Scientist: The target is a dynein light chain from Mirini, and this sequence may be a single domain of it: MSFSAPPEKSETSVKEELAADTQDPSVTQFQEAQITVTAEEVVEIIKRSILFGINEEEVYCPEKLTKWCTNITEECIQRLADLKKPFKYIVFCDVGQNFGNGIHHTLTTYWDRLKDRVFTQAWTNQTIIAIVTVIAVCTEITRDTMM

The site is mostly helical, with some loop residues. The starting binder is an antibody Fv, with heavy (HC) and light (LC) chains numbered sequentially: VH: QVQLQESGAELVRPGASVKLSCKASGYDFTLYHINWVKQRPGQGLEWIGNIRPRRGEANYNQKFKDKATLTVDKSSNTAYIQLSSPTSEDSAVYYCTRPSFDSPYWGQGTTLTVSA VL: DIQLTQSPALMSASPGEKVTMTCSASSSIVDAYWYQQKPRSSPKPWIYLASKRISGVPARFSGSGSGTSYSLTISSMEAEDAATYYCQQINPSSSTFGGGTKLELK

In silico complex, binder last:
């Protein structure tokens, strides 16, 4: 069993430029600490959700695809909700047969680059590839409502 | 806070169907499974089944397929287990549980006694 | 279905002793979950994801294992640790508990 993140594409270059802008320490860091999800916690949730939905010893079976995807995405959403953070989540799960030919996965967004996040994990065994993407969009405007 | 409030102790005659309840609060009821677990006096834990409240889809331990029926009422955030044709073998504590990654919740248990 | 076999079924330990109990699965599982149950009380969640302690569980408890073999260890027995311990596995449409290990204070 192995886990990997697919390489990020064009957005990665933009994110590196945007990440440099997040070095404004007083406002951006305080807001991100209050309203962000960390990669560590979301990646762990994704990995556990995949292992929950697909037994490591499973062989690719077209008849099971819907059940695998449903089990993974629903488990992932449940665990993300347990974080109790001010986010809306979208979880994509793509499962395909592992032919060794590879899959290229790309996502482009127009959103709040300081608060909104995307996380991707790929999982493979000898016959199966699963890719799970979590999009987390912050809904919090709490600093204004405290006034 | 998450709470699973189970119905009170029941005393029933053999053969009289019984329905136990588990009222959930403090979280989105439709997001999580509800599991039911049986424990006879002095014995271990047995998983009866689970149910997905969003779709009402239930899965059962083979041992309990002809004994237990799991249902939910989404409007009242309540899960139910109905036991058909109870016998003395069904006298036990019945727990409802909400599984979670790192904070599962267990109800306090409902004691069912099936009289002689 | 996956069967979980706990060993030993019954054991005793004196205060300060190291205690180890096992949970074996009939086929590979992702993780084991552990519960502590004292007489006349409901089971309490204890260890999740094979090795992580539920909040409030003393640091002397640890879990380990993978695949088909899992264990729960108490580094130094205390009187309050006398209880029955159950392991559990969870799949999306099924779950199994082990038969339990009763730990008594010697």
């Amino acid at each position: 069993m192995s886990f990997s993140a697919p390489p990020e594409k064009s957005e990665t270059s933009v994110k590196e430029e945007l990440a440099a802008d997040t070095q404004d320490p007083s406002v951006t860091q305080f807001q991100e600490a209050q309203i962000t999800v960390t990669a560590e916690e979301v990646v762990e949730i994704i990995k556990r959700s995949i292992l929950f939905g697909i037994n490591e010893e499973e062989v690719y079976c077209p008849e099971k695809l819907t059940k695998w995807c449903t089990n993974i995405t629903e488990e992932c959403i449940q665990r993300l909700a347990d974080l109790k953070k001010p986010f809306k989540y979208i979880v994509f799960c793509d499962v395909g047969q592992n032919f060794g030919n590879g899959i290229h996965h790309t996502l482009t967004t127009y959103w709040d680059r300081l608060k909104d996040r995307v996380f991707t994990q790929a999982w493979t065994n000898q016959t199966i590839i699963a890719i799970v993407t979590v999009i987390a969009v912050c809904t919090e405007i709490t600093r204004d409502t405290m006034m | 806070q998450v709470q699973l409030q189970e119905s009170g102790a029941e005393l029933v005659r053999p053969g009289a169907s019984v329905k136990l309840s588990c009222k959930a609060s403090g979280y989105d009821f439709t997001l999580y499974h509800i599991n039911w677990v049986k424990q006879r006096p002095g014995q271990g834990l047995e998983w009866i089944g689970n149910i997905r409240p969003r779709r009402g889809e239930a899965n059962y331990n083979q041992k309990f397929k002809d004994k237990a029926t799991l249902t939910v009422d989404k409007s009242s955030n309540t899960a139910y287990i109905q036991l058909s044709s109870p016998t003395s073998e069904d006298s036990a504590v019945y727990y409802c549980t909400r599984p979670s990654f790192d904070s599962p919740y267990w109800g306090q248990g409902t004691t069912l006694t099936v009289s002689a | 279905d996956i069967q979980l076999t706990q060993s030993p079924a019954l054991m005793s330990a004196s205060p300060g002793e190291k205690v180890t109990m096992t949970c074996s699965a009939s086929s590979s599982i992702v993780d084991a979950y552990w519960y502590q149950q004292k007489p006349r009380s409901s089971p309490k969640p204890w260890i999740y994801l094979a090795s992580k302690r539920i909040s409030g569980v003393p640091a002397r408890f640890s879990g380990s294992g993978s695949g088909t073999s899992y264990s729960l260890t108490i580094s130094s027995m205390e009187a309050e640790d006398a209880a029955t311990y159950y392991c559990q596995q969870i799949n999306p449409s099924s779950s199994t508990f082990g038969g339990g290990t009763k730990l008594e204070l010697k």

How does it sit?

Colleague: All structures and binding outcomes here are computed, and none is measured. HC Y32 and S100 hydrogen-bond to target D82, while HC R52 and R55 pair with target E74. LC D31 and K52 form salt bridges with target R48 and E44, respectively, and LC P92 rests against target F52 and N71.

Scientist: What does HC L31N + LC P92R do?

Colleague: Predicted binding is sharply reduced. HC L31 grazes target I77, Q78 and A81 in the starting design, and LC P92 lies on target F52. The variant has no reliable pose, so its contacts are unknown. Polar replacements may suit these partly hydrophobic surfaces poorly.

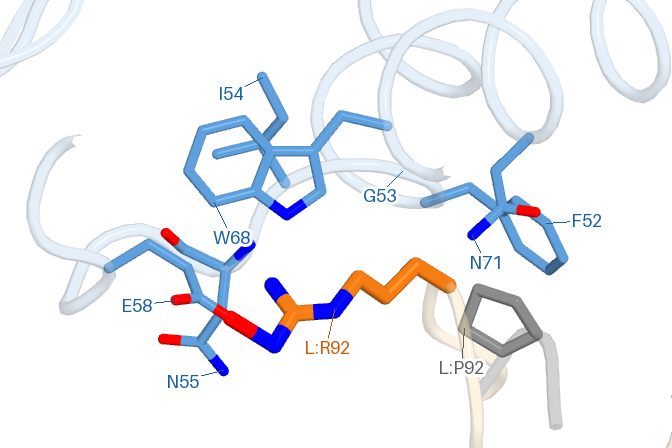
LC P92R near target F52 and N71, with the old side chain gray, the new one orange and target residues blue. Dashes in these pictures mark polar contacts in a single prediction; the discussion ignores those that don't recur across predictions.

Scientist: And HC S100V + LC N91M?

Colleague: That is predicted to impair binding, again without a trustworthy pose. Valine lacks the hydroxyl HC S100 can offer target D82, a plausible cost, but replacing LC N91, which skims target F52, could also matter.

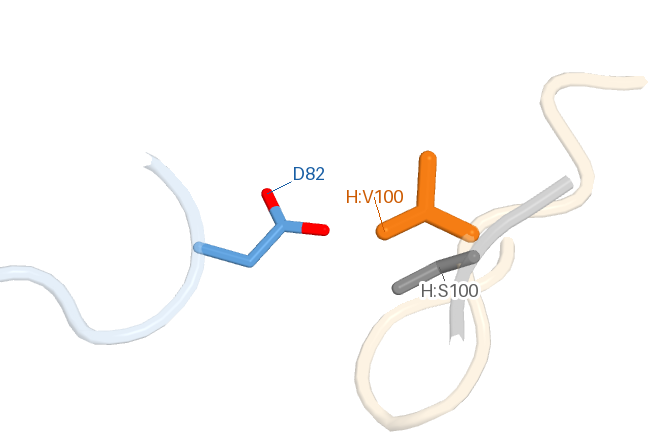
HC S100V beside target D82.

Scientist: What about LC P92L alone?

Colleague: Predicted binding is essentially unchanged. Proline's packing against target F52 and N71 gives way to a backbone-to-backbone hydrogen bond with F52, and LC I90 settles against F52. The gains and losses may cancel, and the starting design stays.

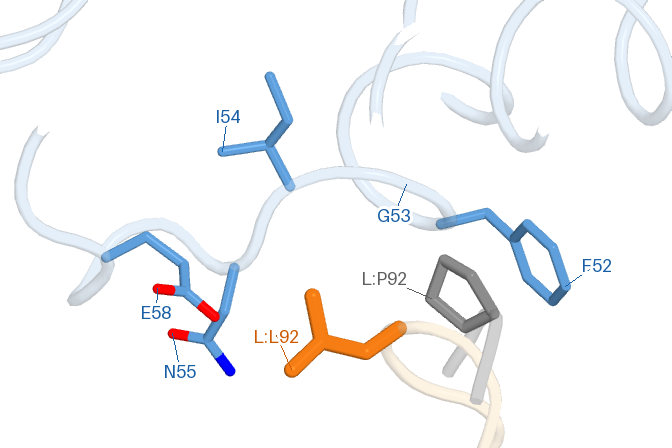
LC P92L near target F52 and N55, with the old binder laid onto the new pose.

Scientist: LC S28G?

Colleague: It makes no appreciable difference to predicted binding. Neither serine nor glycine keeps a steady contact with the target from this CDR-L1 position.

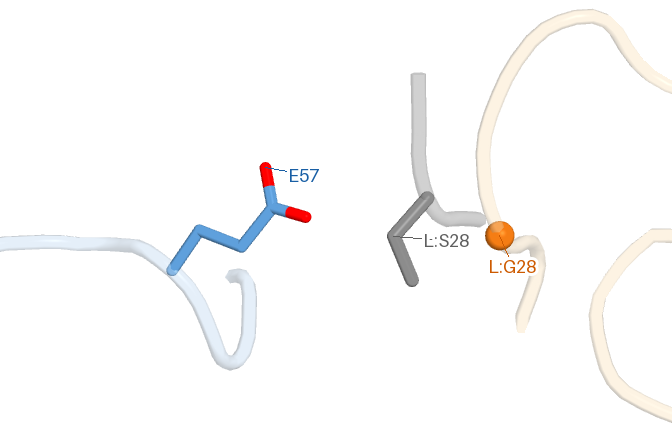
LC S28G with target E57.

Scientist: How does HC F101L + LC N91K fare?

Colleague: It is predicted to improve binding and becomes the running best. In CDR-H3, phenylalanine's packing against target R79 is replaced by a hydrogen bond from leucine's backbone to target D82. The LC lysine only brushes target F52 and N55. The smaller HC residue may seat its loop better, but neither mutation can take sole credit.

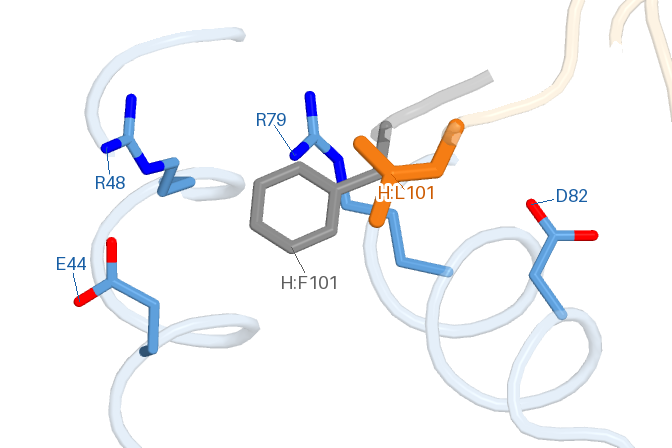
HC F101L among target E44, R48, R79 and D82.

Scientist: From there, HC P99G + LC I90S?

Colleague: Predicted binding is reduced. HC position 99 loses its faint touch on target Q78, LC position 90 still skims target F52, and HC L101 gains packing against target D82. These contacts hardly explain the decline, though glycine may loosen CDR-H3.

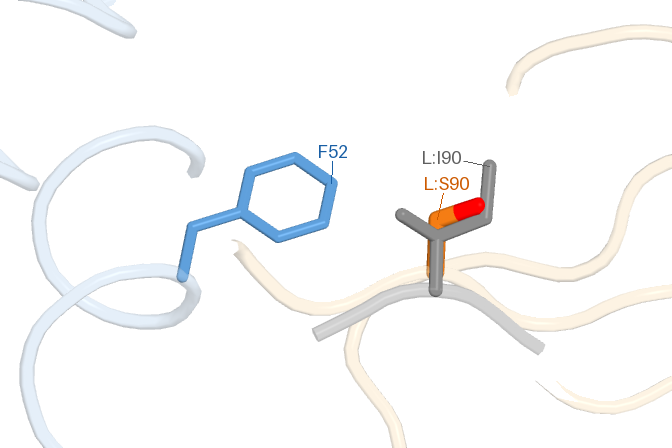
LC I90S beside target F52.

Scientist: And LC I90S + LC P92L?

Colleague: This pair is predicted to improve binding, and both join the running best. LC L92 keeps proline's packing against target F52 and N71 and adds the backbone bond to F52, plausibly because leucine has the amide hydrogen proline lacks. LC S90 remains marginal, while HC L101 now presses on target D82. Since P92L alone is neutral in the starting design, the benefit may depend on its neighbours.

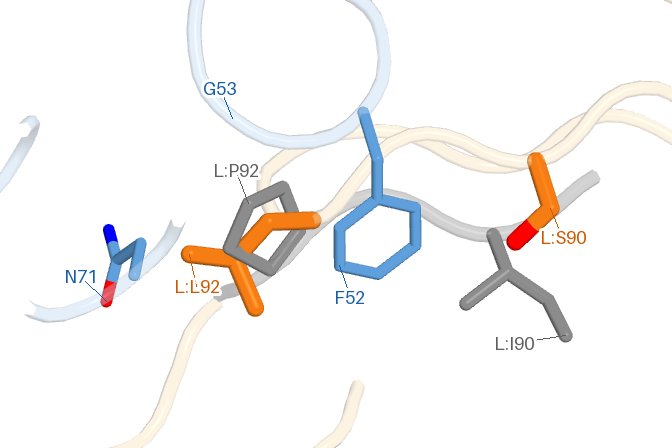
LC P92L and LC I90S around target F52, G53 and N71.

Scientist: What happens with HC H33L?

Colleague: Predicted binding is improved, so this is the new running best. The CDR-H1 histidine scarcely reaches target E75, whereas leucine packs against target F52. This mutation is isolated, and the likely benefit is hydrophobic cover for a ring that LC L92 also contacts.

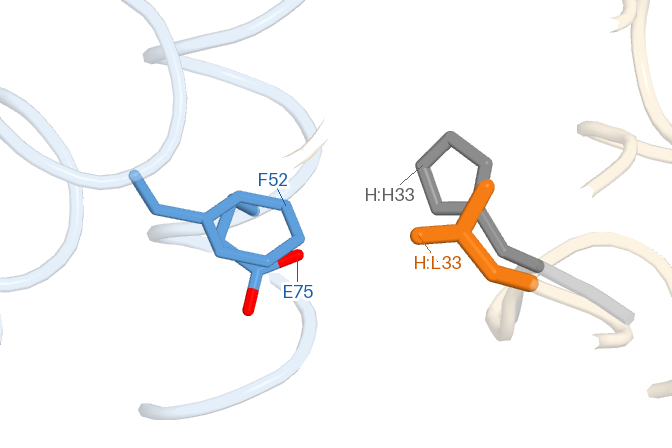
HC H33L with target F52 and E75.

Scientist: HC P99G by itself?

Colleague: It is predicted to impair binding. Both residues merely graze target Q78, but other contacts shift. HC L101's packing on target D82 and LC K52's salt bridge to target E44 disappear, and HC D102 approaches the like-charged D82. New contacts from HC R52 to target E75 and HC R55 to target T70 apparently cannot compensate. Proline probably holds the loop in shape.

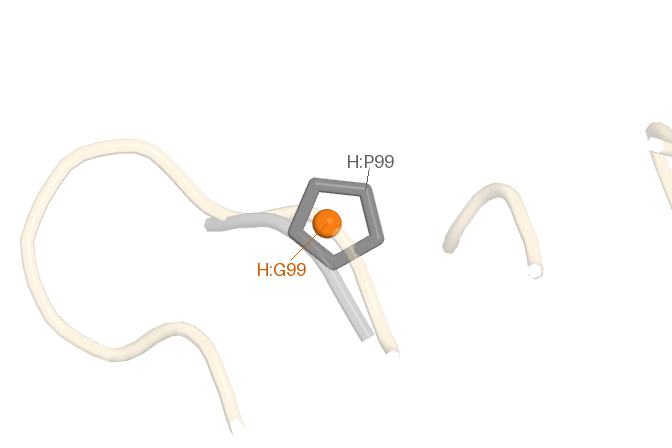
HC P99G, with no target residue close enough to draw.

Scientist: HC L101F + HC S103E?

Colleague: Predicted binding falls. Glutamate turns a faint contact with target K84 into a salt bridge, and HC N59 gains a hydrogen bond to target K67. However, phenylalanine packs on target D82 without leucine's backbone bond, and the LC K52 bridge is lost. An added charge pair does not guarantee a gain.

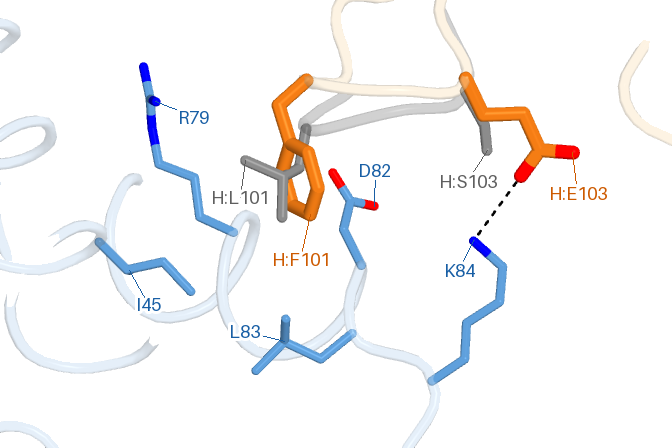
HC L101F and HC S103E near target R79, D82 and K84.

Scientist: What of HC L31I + HC P99G?

Colleague: Predicted binding is greatly reduced. HC L31 packs against target I77 and Q78, which isoleucine only brushes. Glycine still skims Q78, HC R55 gains target T70, and HC R54 loses its salt bridge to target E74. The decline exceeds that with P99G alone, suggesting isoleucine adds a cost here.

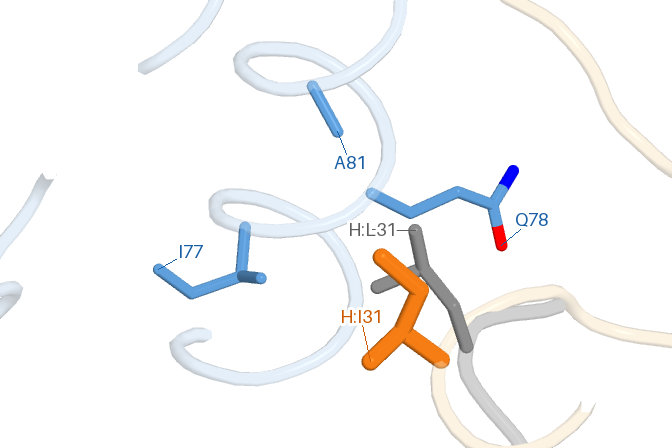
HC L31I beside target I77, Q78 and A81.

Scientist: HC P99G + HC L101Q?

Colleague: The pair is predicted to impair binding. Glutamine lies against target R79, giving up leucine's packing and backbone bond at target D82. As with P99G alone, HC D102 nears D82 and the LC K52 bridge goes, so glutamine's share is unclear.

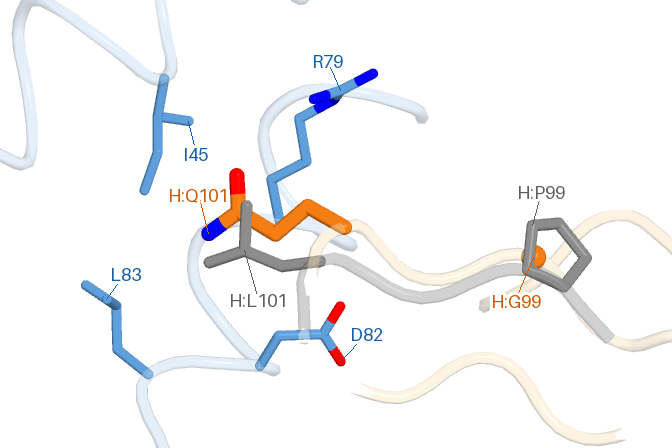
HC L101Q and HC P99G near target R79 and D82.

Scientist: How about HC D102Y + HC P104G?

Colleague: Predicted binding drops steeply. In the running best, HC D102 forms a salt bridge with target K84, while uncharged tyrosine just grazes target D82 and L83. HC position 104 has no steady contact either way, though glycine could slacken the loop. HC R98 gains a bridge to D82, seemingly too little to compensate.

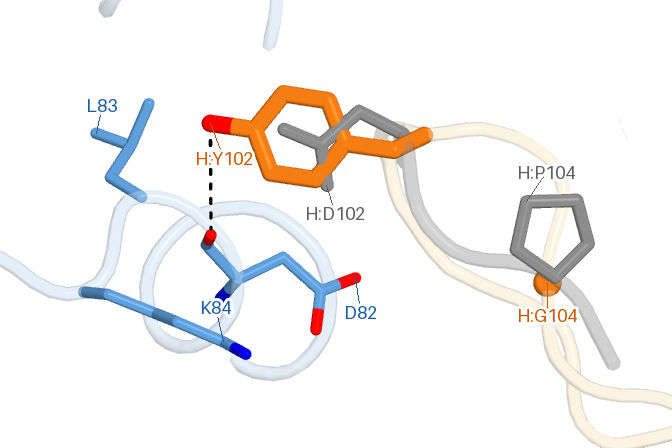
HC D102Y and HC P104G near target D82, L83 and K84.

Scientist: And HC P99G + HC D102Y?

Colleague: That is predicted to impair binding severely. Tyrosine trades the bridge to target K84 for packing on target D82, which HC L101 loses. Glycine stays marginal, and HC R55 gains target T70. The result is worse than with P99G alone, so the aspartate's charge probably matters.

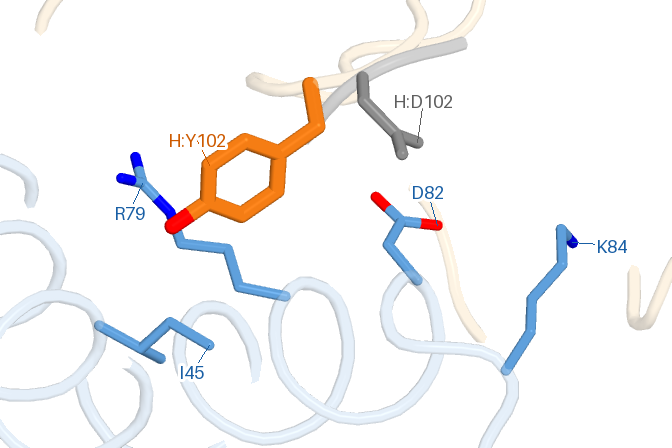
HC D102Y near target R79, D82 and K84.

Scientist: HC R54I + HC L101Q?

Colleague: Predicted binding is reduced. Isoleucine cannot make arginine's salt bridge from CDR-H2 to target E74 and hardly reaches it. Glutamine here keeps both of leucine's interactions with target D82, though the LC K52 bridge goes. Lost charge pairing is a plausible cause, but neither mutation is isolated.

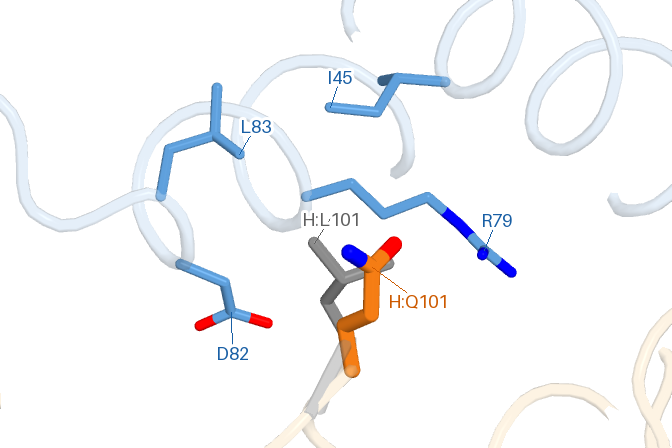
HC L101Q near target R79, D82 and L83.

Scientist: What about HC L31V + HC L101I?

Colleague: Predicted binding is about the same, and the running best stays. Valine keeps the packing on target Q78 but not I77, while isoleucine retains the target D82 contacts and adds L83. HC L33 and R52 gain hydrogen bonds to target Q78, and R52 pairs with target E75. These may offset the lost bridges from HC R54 and LC K52, neither of which seems indispensable.

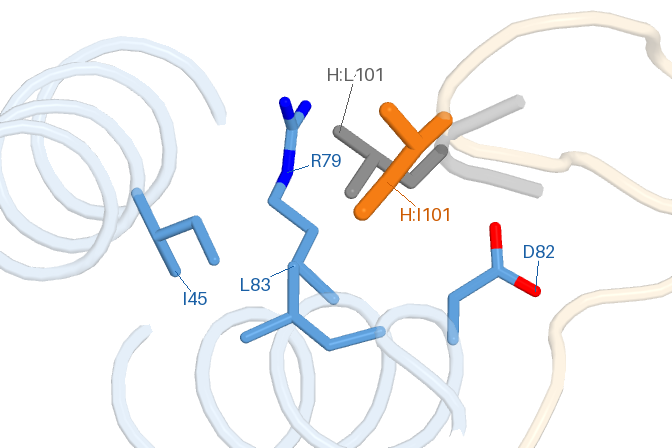
HC L101I among target I45, R79, D82 and L83.

Scientist: HC L101G?

Colleague: It is predicted to impair binding. The backbone bond to target D82 survives, but leucine's packing goes, along with HC S100's hydrogen bond to D82 and the LC K52 bridge. A side chain here probably helps seat the loop.

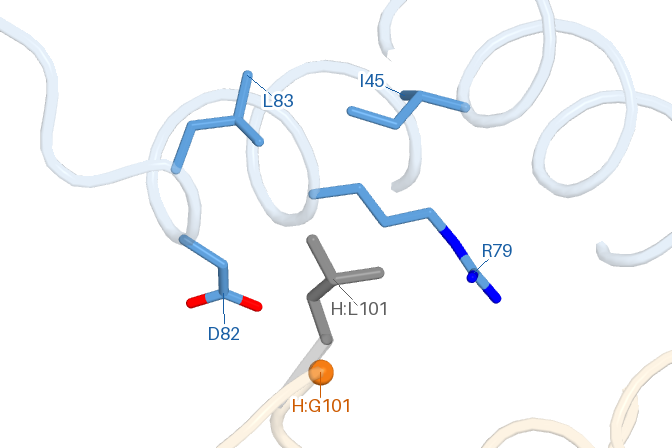
HC L101G among target I45, R79, D82 and L83.

Scientist: Which design is best overall?

Colleague: It carries HC H33L + HC F101L + LC I90S + LC N91K + LC P92L. Predicted binding is greatly improved over the start, with moderate confidence in the modelled interface. Its sequence is: VH: QVQLQESGAELVRPGASVKLSCKASGYDFTLYLINWVKQRPGQGLEWIGNIRPRRGEANYNQKFKDKATLTVDKSSNTAYIQLSSPTSEDSAVYYCTRPSLDSPYWGQGTTLTVSA VL: DIQLTQSPALMSASPGEKVTMTCSASSSIVDAYWYQQKPRSSPKPWIYLASKRISGVPARFSGSGSGTSYSLTISSMEAEDAATYYCQQSKLSSSTFGGGTKLELK

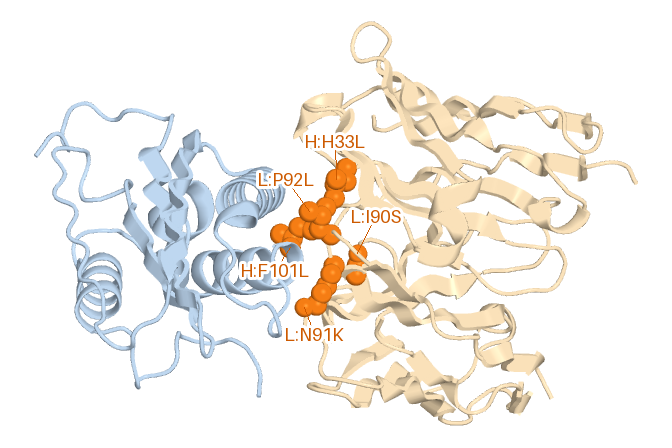
The final complex, with the target pale blue, the binder pale orange and side chains that differ from the start as orange spheres.

Scientist: So what does this target want from a binder?

Colleague: The predictions favor leucines at HC 33 and LC 92 around target F52, with LC K91 hydrogen-bonding to the backbone of nearby target L51. At target D82, they favor hydrogen bonds from HC Y32 and S100, plus leucine or perhaps isoleucine at HC 101. HC L31 covers target I77 and Q78, while LC V30 and L49 lie against target R48.

The favored design also matches charges. HC R52, R54 and R55 face target E74, HC E57 faces target K67, and HC D102 faces target K84. LC D31 pairs with target R48 and R79, and LC K52 with target E44. Many of these positions are never varied, so their support comes from contacts alone.

The predictions argue against glycine at HC 99 or 101, and against tyrosine at HC 102. Evidence against HC L31I, HC L31N, HC S100V and LC P92R is less certain, because each comes with another mutation. Keep HC P99 even though it scarcely meets the target, since its likely job is to position the residues that do.